Fitting a minibinder to a VapC toxin

A tyrosine sits on one of this target's helices, near a stretch of leucines bordered by charged side chains. The target is a type II toxin-antitoxin system VapC family toxin from Pyrococcus kukulkanii, or possibly one domain of it.

Target sequence: MYDVNVFIYWLTSHPEFGKKAKMWIKRMERGGEYITSSLTLYEVAVIISGLVNKSLRDREFLEKTLTPLLEIQNLRIEPLLKQDFVNALSIAKKYKLDLEDSLHLSRGN

Starting binder, 66 residues: ESLQERLIREARETGDVQRALAGPRRALQQMVRELGLEDPELRRAAEEMAEIILDMFEVMLRHAMN

Predicted structure:
Amino acid sequence: MYDVNVFIYWLTSHPEFGKKAKMWIKRMERGGEYITSSLTLYEVAVIISGLVNKSLRDREFLEKTLTPLLEIQNLRIEPLLKQDFVNALSIAKKYKLDLEDSLHLSRGN
Amino acid sequence: ESLQERLIREARETGDVQRALAGPRRALQQMVRELGLEDPELRRAAEEMAEIILDMFEVMLRHAMN
């Protein structure tokens, strides 16, 4: 079972965990077929978009973020199931509420 | 067997990325509808998430076809 954090640490070259994450990616490429879910890709995109302050509808951002994941040899993406979509909605709702908290400062104008 | 392999195969066979995405688009739109979300902002967020997922699949397909 692959953790979203492995992809995040790898893509950001995290100073503490990035080298270990890179080792996992290379092991995945050597070791045969690996499977992740469409939800994992969505979660990675959401987290990176928040870190670099980009919209998830920004096409250039999506291409830049996803291309390294798509180039991982032997990585397969599981079909999107209804339960995966429901779980993704919970993530999107949580992300939206975090943004609304930062904006509520102006309610008293 | 994977969603990635099926979408790539269909896009390559037809040469049409949007045709390959038609099924996934209908499925996601139907999932949003079936949730019956009452809050207009939450409904809009779910629709935007579905479009983001479709945008991600389109990026995947175009990368695989190049």

All structures and changes in binding described here were computed, not measured. Every edit was made to the binder, and each variant was compared with the parent sequence, meaning the best design up to that point. The starting binder had no reliable modelled position on the target, so its contacts were unknown.

1. L42Q and R62D changed two residues in the binder's third helix. The complex was predicted to form about as readily, and the parent sequence stayed. Asp62 formed a salt bridge with target Arg59, while Gln42 found no consistent partner. Pairing opposite charges brought no net gain here.

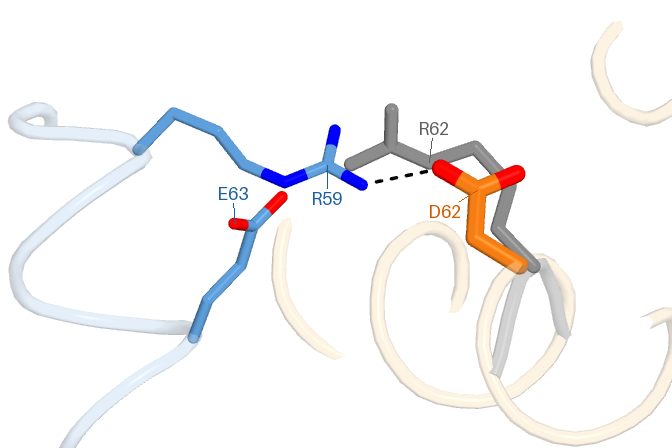
R62D beside target Arg59 and Glu63, with the old side chain gray, the new one orange and target residues blue. Only one of the repeated predictions is pictured each time, with dashes for its possible hydrogen bonds; the discussion ignores those that don't recur across predictions.

2. M49F and D55L made the same helix more hydrophobic. Their predicted effect was to leave binding about as it was, and neither was kept. Phe49 lay against target Tyr42, Leu80, Phe85 and Ala88, and Leu55 against target Arg59 and Leu62. These plausible contacts did not translate into an advantage.

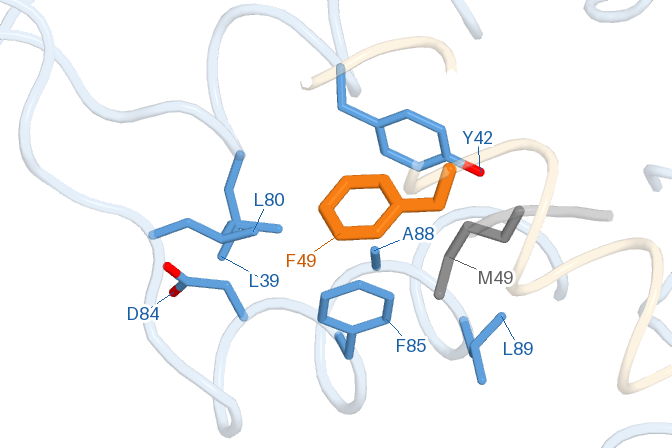
M49F with target Tyr42, Leu80, Phe85 and Ala88.

3. F57V and E58K shrank an aromatic residue and reversed a charge, also in the third helix. This variant was predicted to bind more weakly than the parent sequence and was dropped. It had no dependable placement, leaving the cause open.

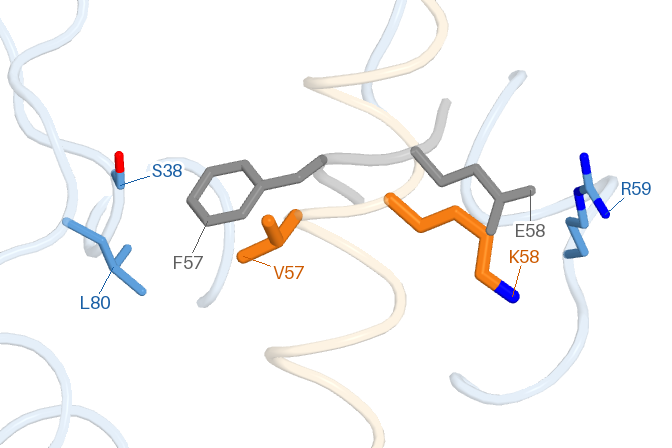
E58K and F57V with target Ser38, Arg59 and Leu80.

4. M56L replaced a flexible third-helix methionine with branched leucine. The prediction was essentially no change from the parent sequence, which stayed. The binder's position remained uncertain.

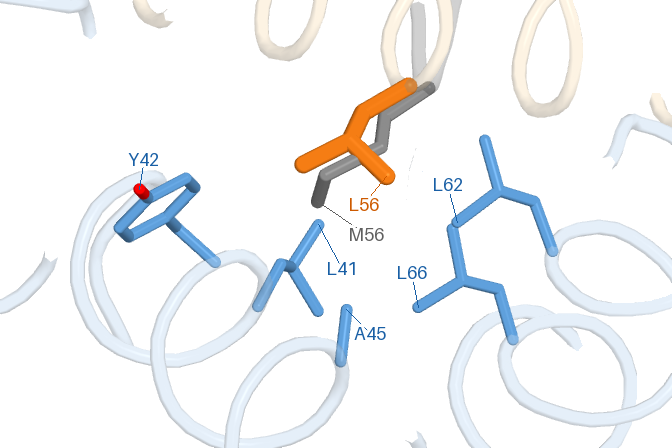
M56L with target Leu41, Tyr42, Leu62 and Leu66.

5. Q4S shortened a polar residue in the first helix, and I52M removed a branch in the third. Together they reduced predicted binding and were discarded. No trustworthy contacts emerged to explain why.

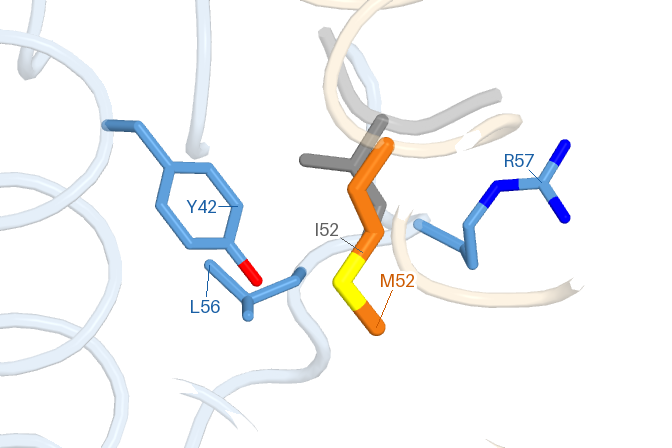
I52M with target Tyr42, Leu56 and Arg57.

6. I8M and L35A altered hydrophobic residues in the first and second helices. The complex was expected to form about as readily as before, so the parent sequence remained. The binder still lacked a clear placement.

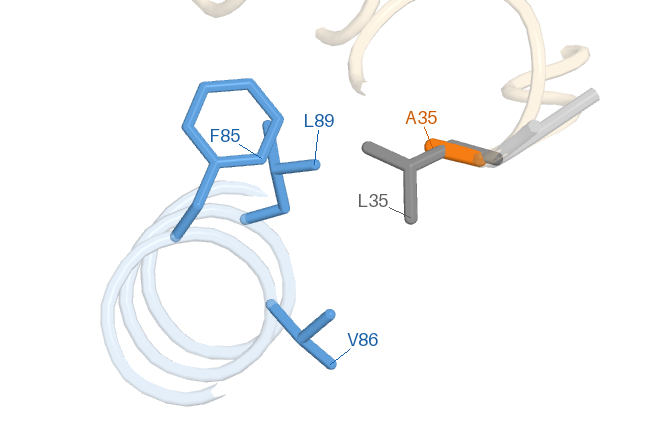
L35A with target Phe85, Val86 and Leu89.

7. I52M was next made alone in the third helix. It weakened predicted binding and was not kept, so it needed no help from Q4S to do harm. The position may prefer isoleucine's compact shape, though no reliable contacts supported that idea.

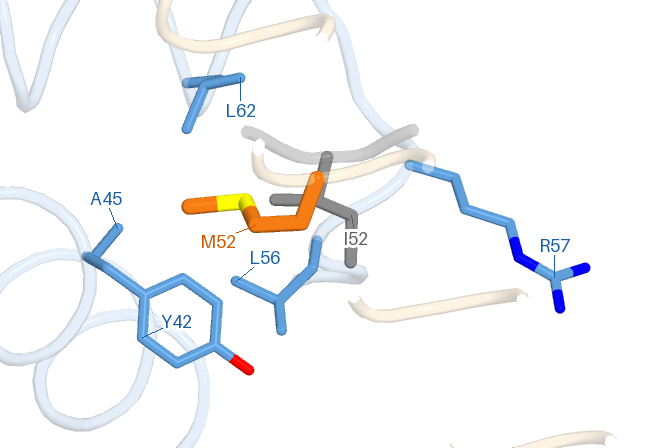
I52M with target Tyr42, Ala45, Leu56, Arg57 and Leu62.

8. V32E put a charge in the second helix, and V59I added one carbon in the third. This variant was predicted to bind more strongly and became the parent sequence. It also took up a definite position. Binder Ile59 rested against target Arg59, Leu62 and Glu63, while Glu32 only grazed target Phe85. The extra carbon may have filled space between the helices, but neither edit was tested alone.

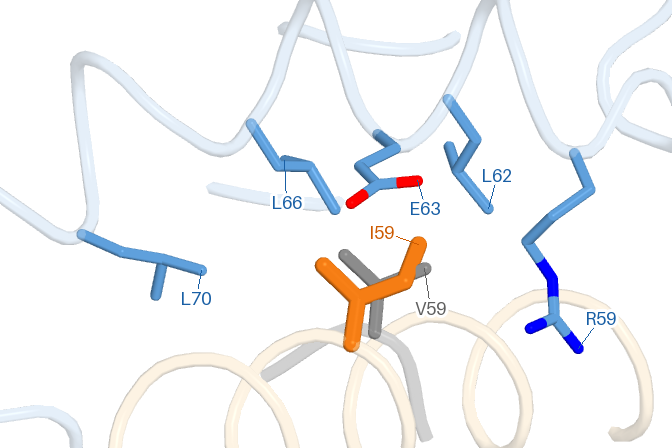
V59I with target Arg59, Leu62, Glu63 and Leu66.

9. L37V shortened a loop residue that brushed target Leu89, and I53R replaced a third-helix residue in light contact with target Tyr42, Leu80 and Phe85. The prediction was a large regression, and the variant was rejected. Its placement became uncertain. Burying arginine's charge among nonpolar groups was probably costly, although L37V may have contributed.

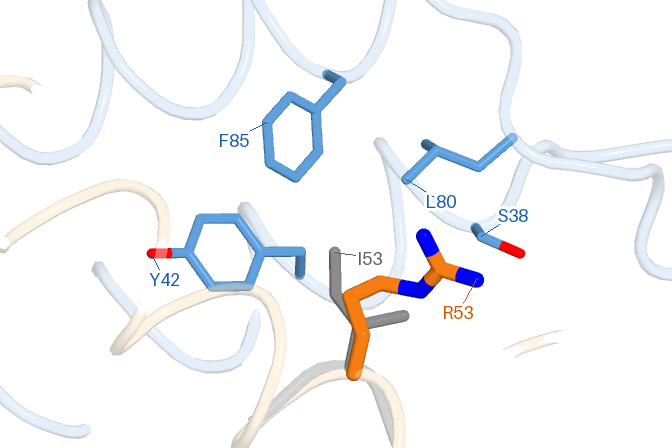
I53R, laid onto the earlier design's pose, with target Tyr42, Leu80 and Phe85.

10. L28P replaced a second-helix leucine that leaned on target Phe85. It reduced predicted binding and was dropped. No reliable complex emerged. Proline probably both removed the leucine's nonpolar contact and disturbed the helix, since it lacks a backbone hydrogen-bond donor.

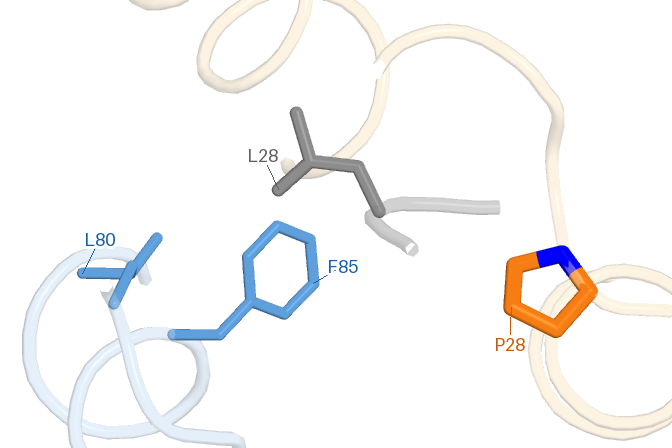
L28P, laid onto the earlier design's pose, with target Leu80 and Phe85.

11. E5L removed the first helix's salt bridge to target Arg76, and I59S replaced the isoleucine touching target Arg59, Leu62 and Glu63. The complex was predicted to form less readily, so the parent sequence stayed. The binder lost its clear position. Giving up either the charge pair or the nonpolar bulk could account for this.

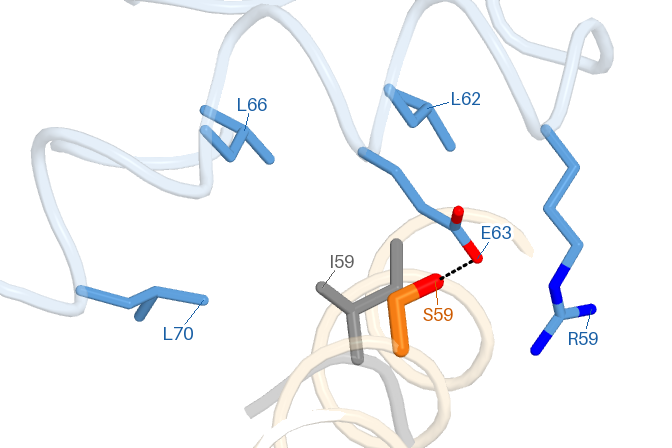
I59S with target Arg59, Leu62, Glu63 and Leu66.

12. E58R reversed the charge of a third-helix glutamate that lay against target Arg59 in a salt bridge. This weakened predicted binding and was not kept. The new contacts were uncertain, but attraction had probably become repulsion, which would also fit the earlier variant carrying E58K.

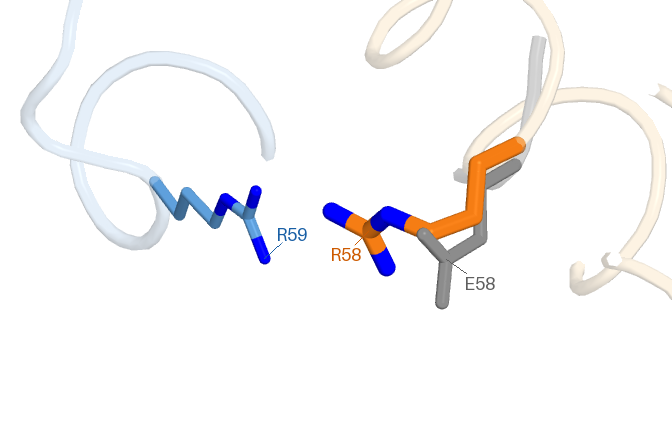
E58R with target Arg59.

13. L3M changed a first-helix leucine resting on target Pro79, and L37A trimmed the loop residue near target Leu89. This variant was predicted to bind far more weakly and was rejected. It could not be placed reliably. Both variants that shortened Leu37 fared badly, hinting that its length mattered, but each carried a second edit.

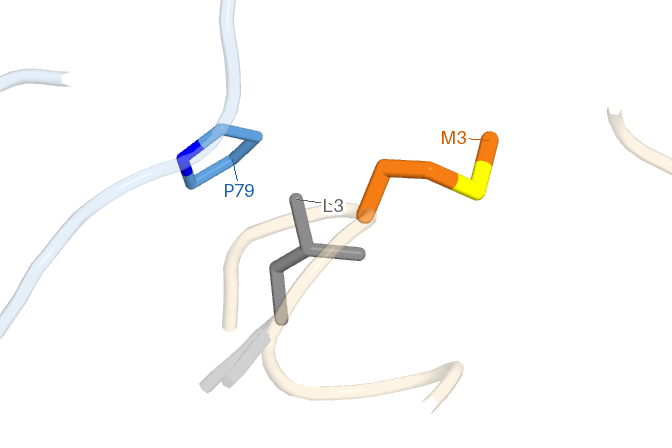
L3M, laid onto the earlier design's pose, with target Pro79.

14. E5D shortened the acid paired with target Arg76, and I53F enlarged the residue that skimmed target Tyr42, Leu80 and Phe85. The prediction was a large improvement, and this became the parent sequence. Asp5 kept the salt bridge, while Phe53 nestled against target Ser38, Tyr42, Leu80 and Ala88. Binder Leu3 gained packing and a backbone-to-backbone hydrogen bond with target Ile77, while binder Leu35 lost touch with target Val86. The ring probably filled a hollow that isoleucine could not, though E5D may share the credit.

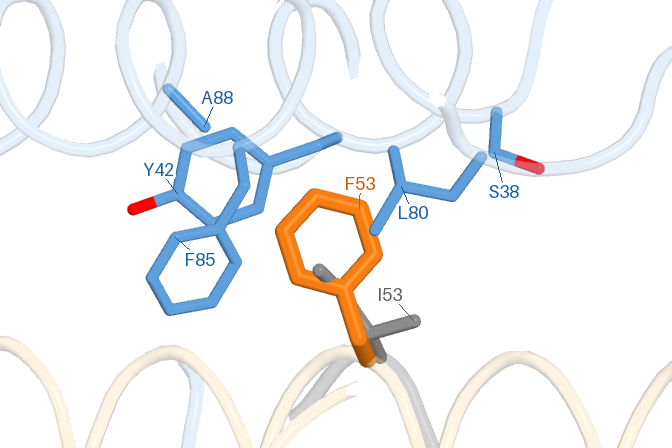
I53F with target Ser38, Tyr42, Leu80 and Ala88.

15. L28E put an acid in place of the second-helix leucine on target Phe85. It sharply reduced predicted binding and was discarded. Glu28 touched target Leu80 and Phe85, and binder Ala50 also reached Phe85, but binder Leu3 lost its packing and hydrogen bond with target Ile77. As with proline, the site probably missed leucine's nonpolar surface, and a charge there would be costly to shield from water.

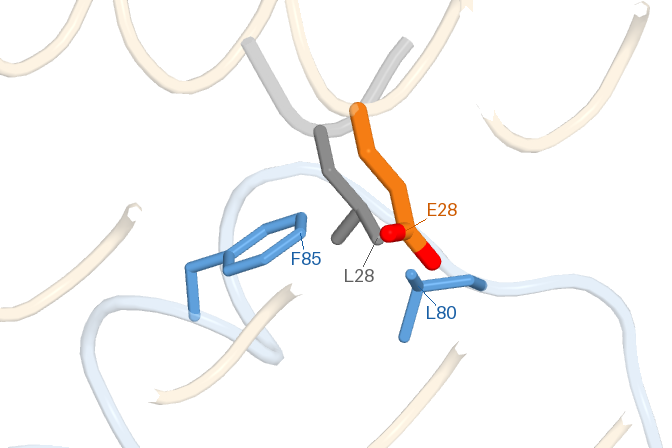
L28E with target Leu80 and Phe85.

16. M49Y and F57Y introduced tyrosines into the third helix. Met49 had lain against target Tyr42, Phe85, Ala88 and Leu89, while Phe57 had only grazed target Ser38 and Leu80. The complex was predicted to form far less readily, and both edits were dropped. Its arrangement became uncertain. Phenylalanine at 49 had been tolerated in an earlier background, so a buried hydroxyl at either position may have mattered more than ring size.

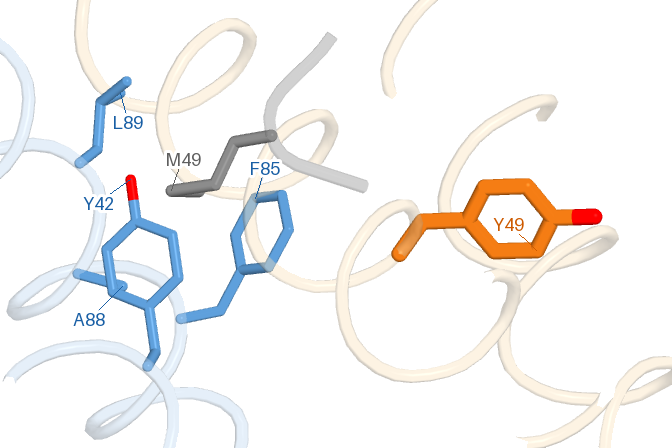
M49Y, laid onto the earlier design's pose, with target Tyr42, Phe85, Ala88 and Leu89.

17. F53Q replaced the ring against target Ser38, Tyr42, Leu80 and Ala88, and M56F replaced a methionine touching target Leu41, Tyr42, Leu62 and Leu66. The pair greatly weakened predicted binding and was rejected. No dependable placement remained. Glutamine, like arginine before it, was probably too polar for position 53, and a rigid ring may have crowded position 56.

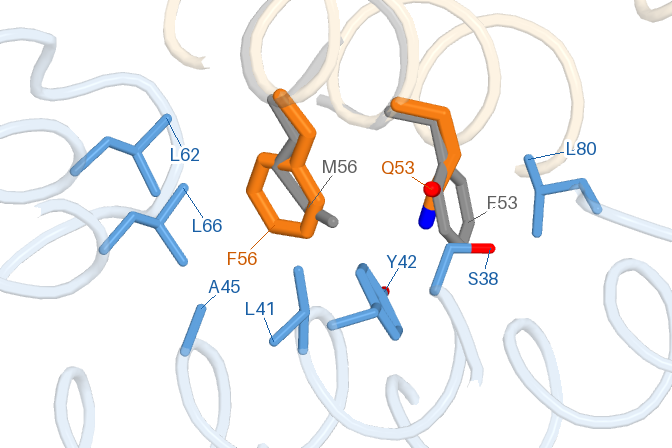
M56F and F53Q with target Ser38, Leu41, Tyr42, Leu62, Leu66 and Leu80.

18. M60I changed a third-helix methionine that contacted target Leu70 and Ile77. This variant was predicted to bind more strongly and became the parent sequence. Ile60 kept both partners, binder Gln4 gained a hydrogen bond to the backbone of target Ile77, and binder Ile59 reached target Leu66. The stiffer, branched side chain may have seated the neighboring residues more snugly.

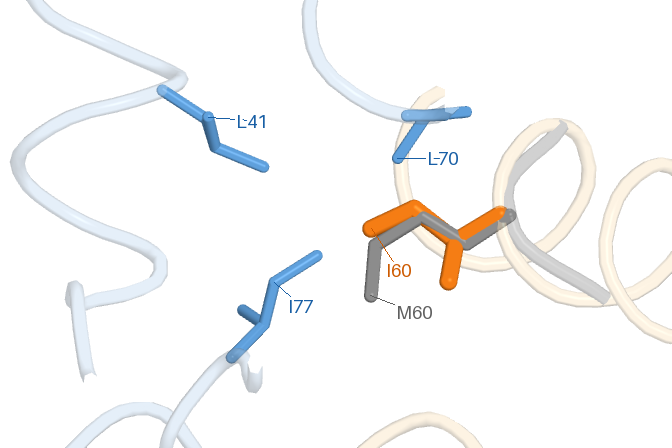
M60I with target Leu41, Leu70 and Ile77.

The best design overall carried E5D, V32E, I53F, V59I and M60I. It had a confidently modelled interface and was predicted to bind far better than the starting binder.

Final sequence: ESLQDRLIREARETGDVQRALAGPRRALQQMERELGLEDPELRRAAEEMAEIFLDMFEIILRHAMN

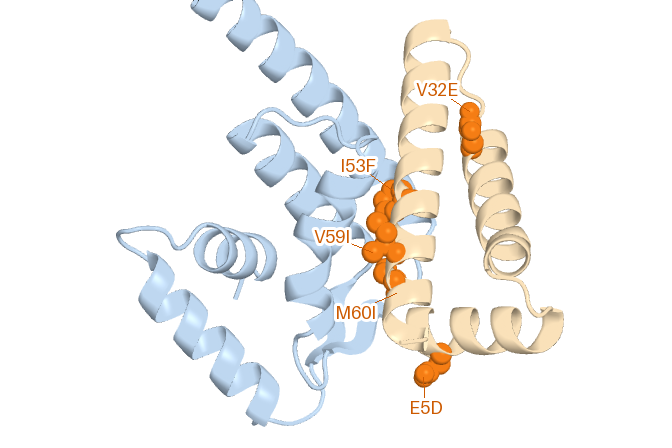
The final complex, with the target pale blue, the binder pale orange and side chains that differ from the start as orange spheres.

The predictions favor a hydrophobic third helix laid across target Tyr42 and the surrounding leucines. On the binder, that means an aromatic ring at 53, isoleucines at 52, 59 and 60, and nonpolar residues such as methionine at 49 and 56. Binder Leu28 should cover target Phe85, and Leu37 is probably best left beside target Leu89. The evidence is most direct for positions 28, 52, 58 and 60, which had single edits that shifted the outcome.

Around that core, the predictions favor acids at binder positions 5 and 58, facing target Arg76 and Arg59, with binder Leu3 and Gln4 hydrogen-bonded to the target strand at Ile77. They disfavor polar or charged groups at binder position 53, proline or glutamate at 28, methionine at 52, a positive charge at 58, and tyrosines at 49 and 57 together.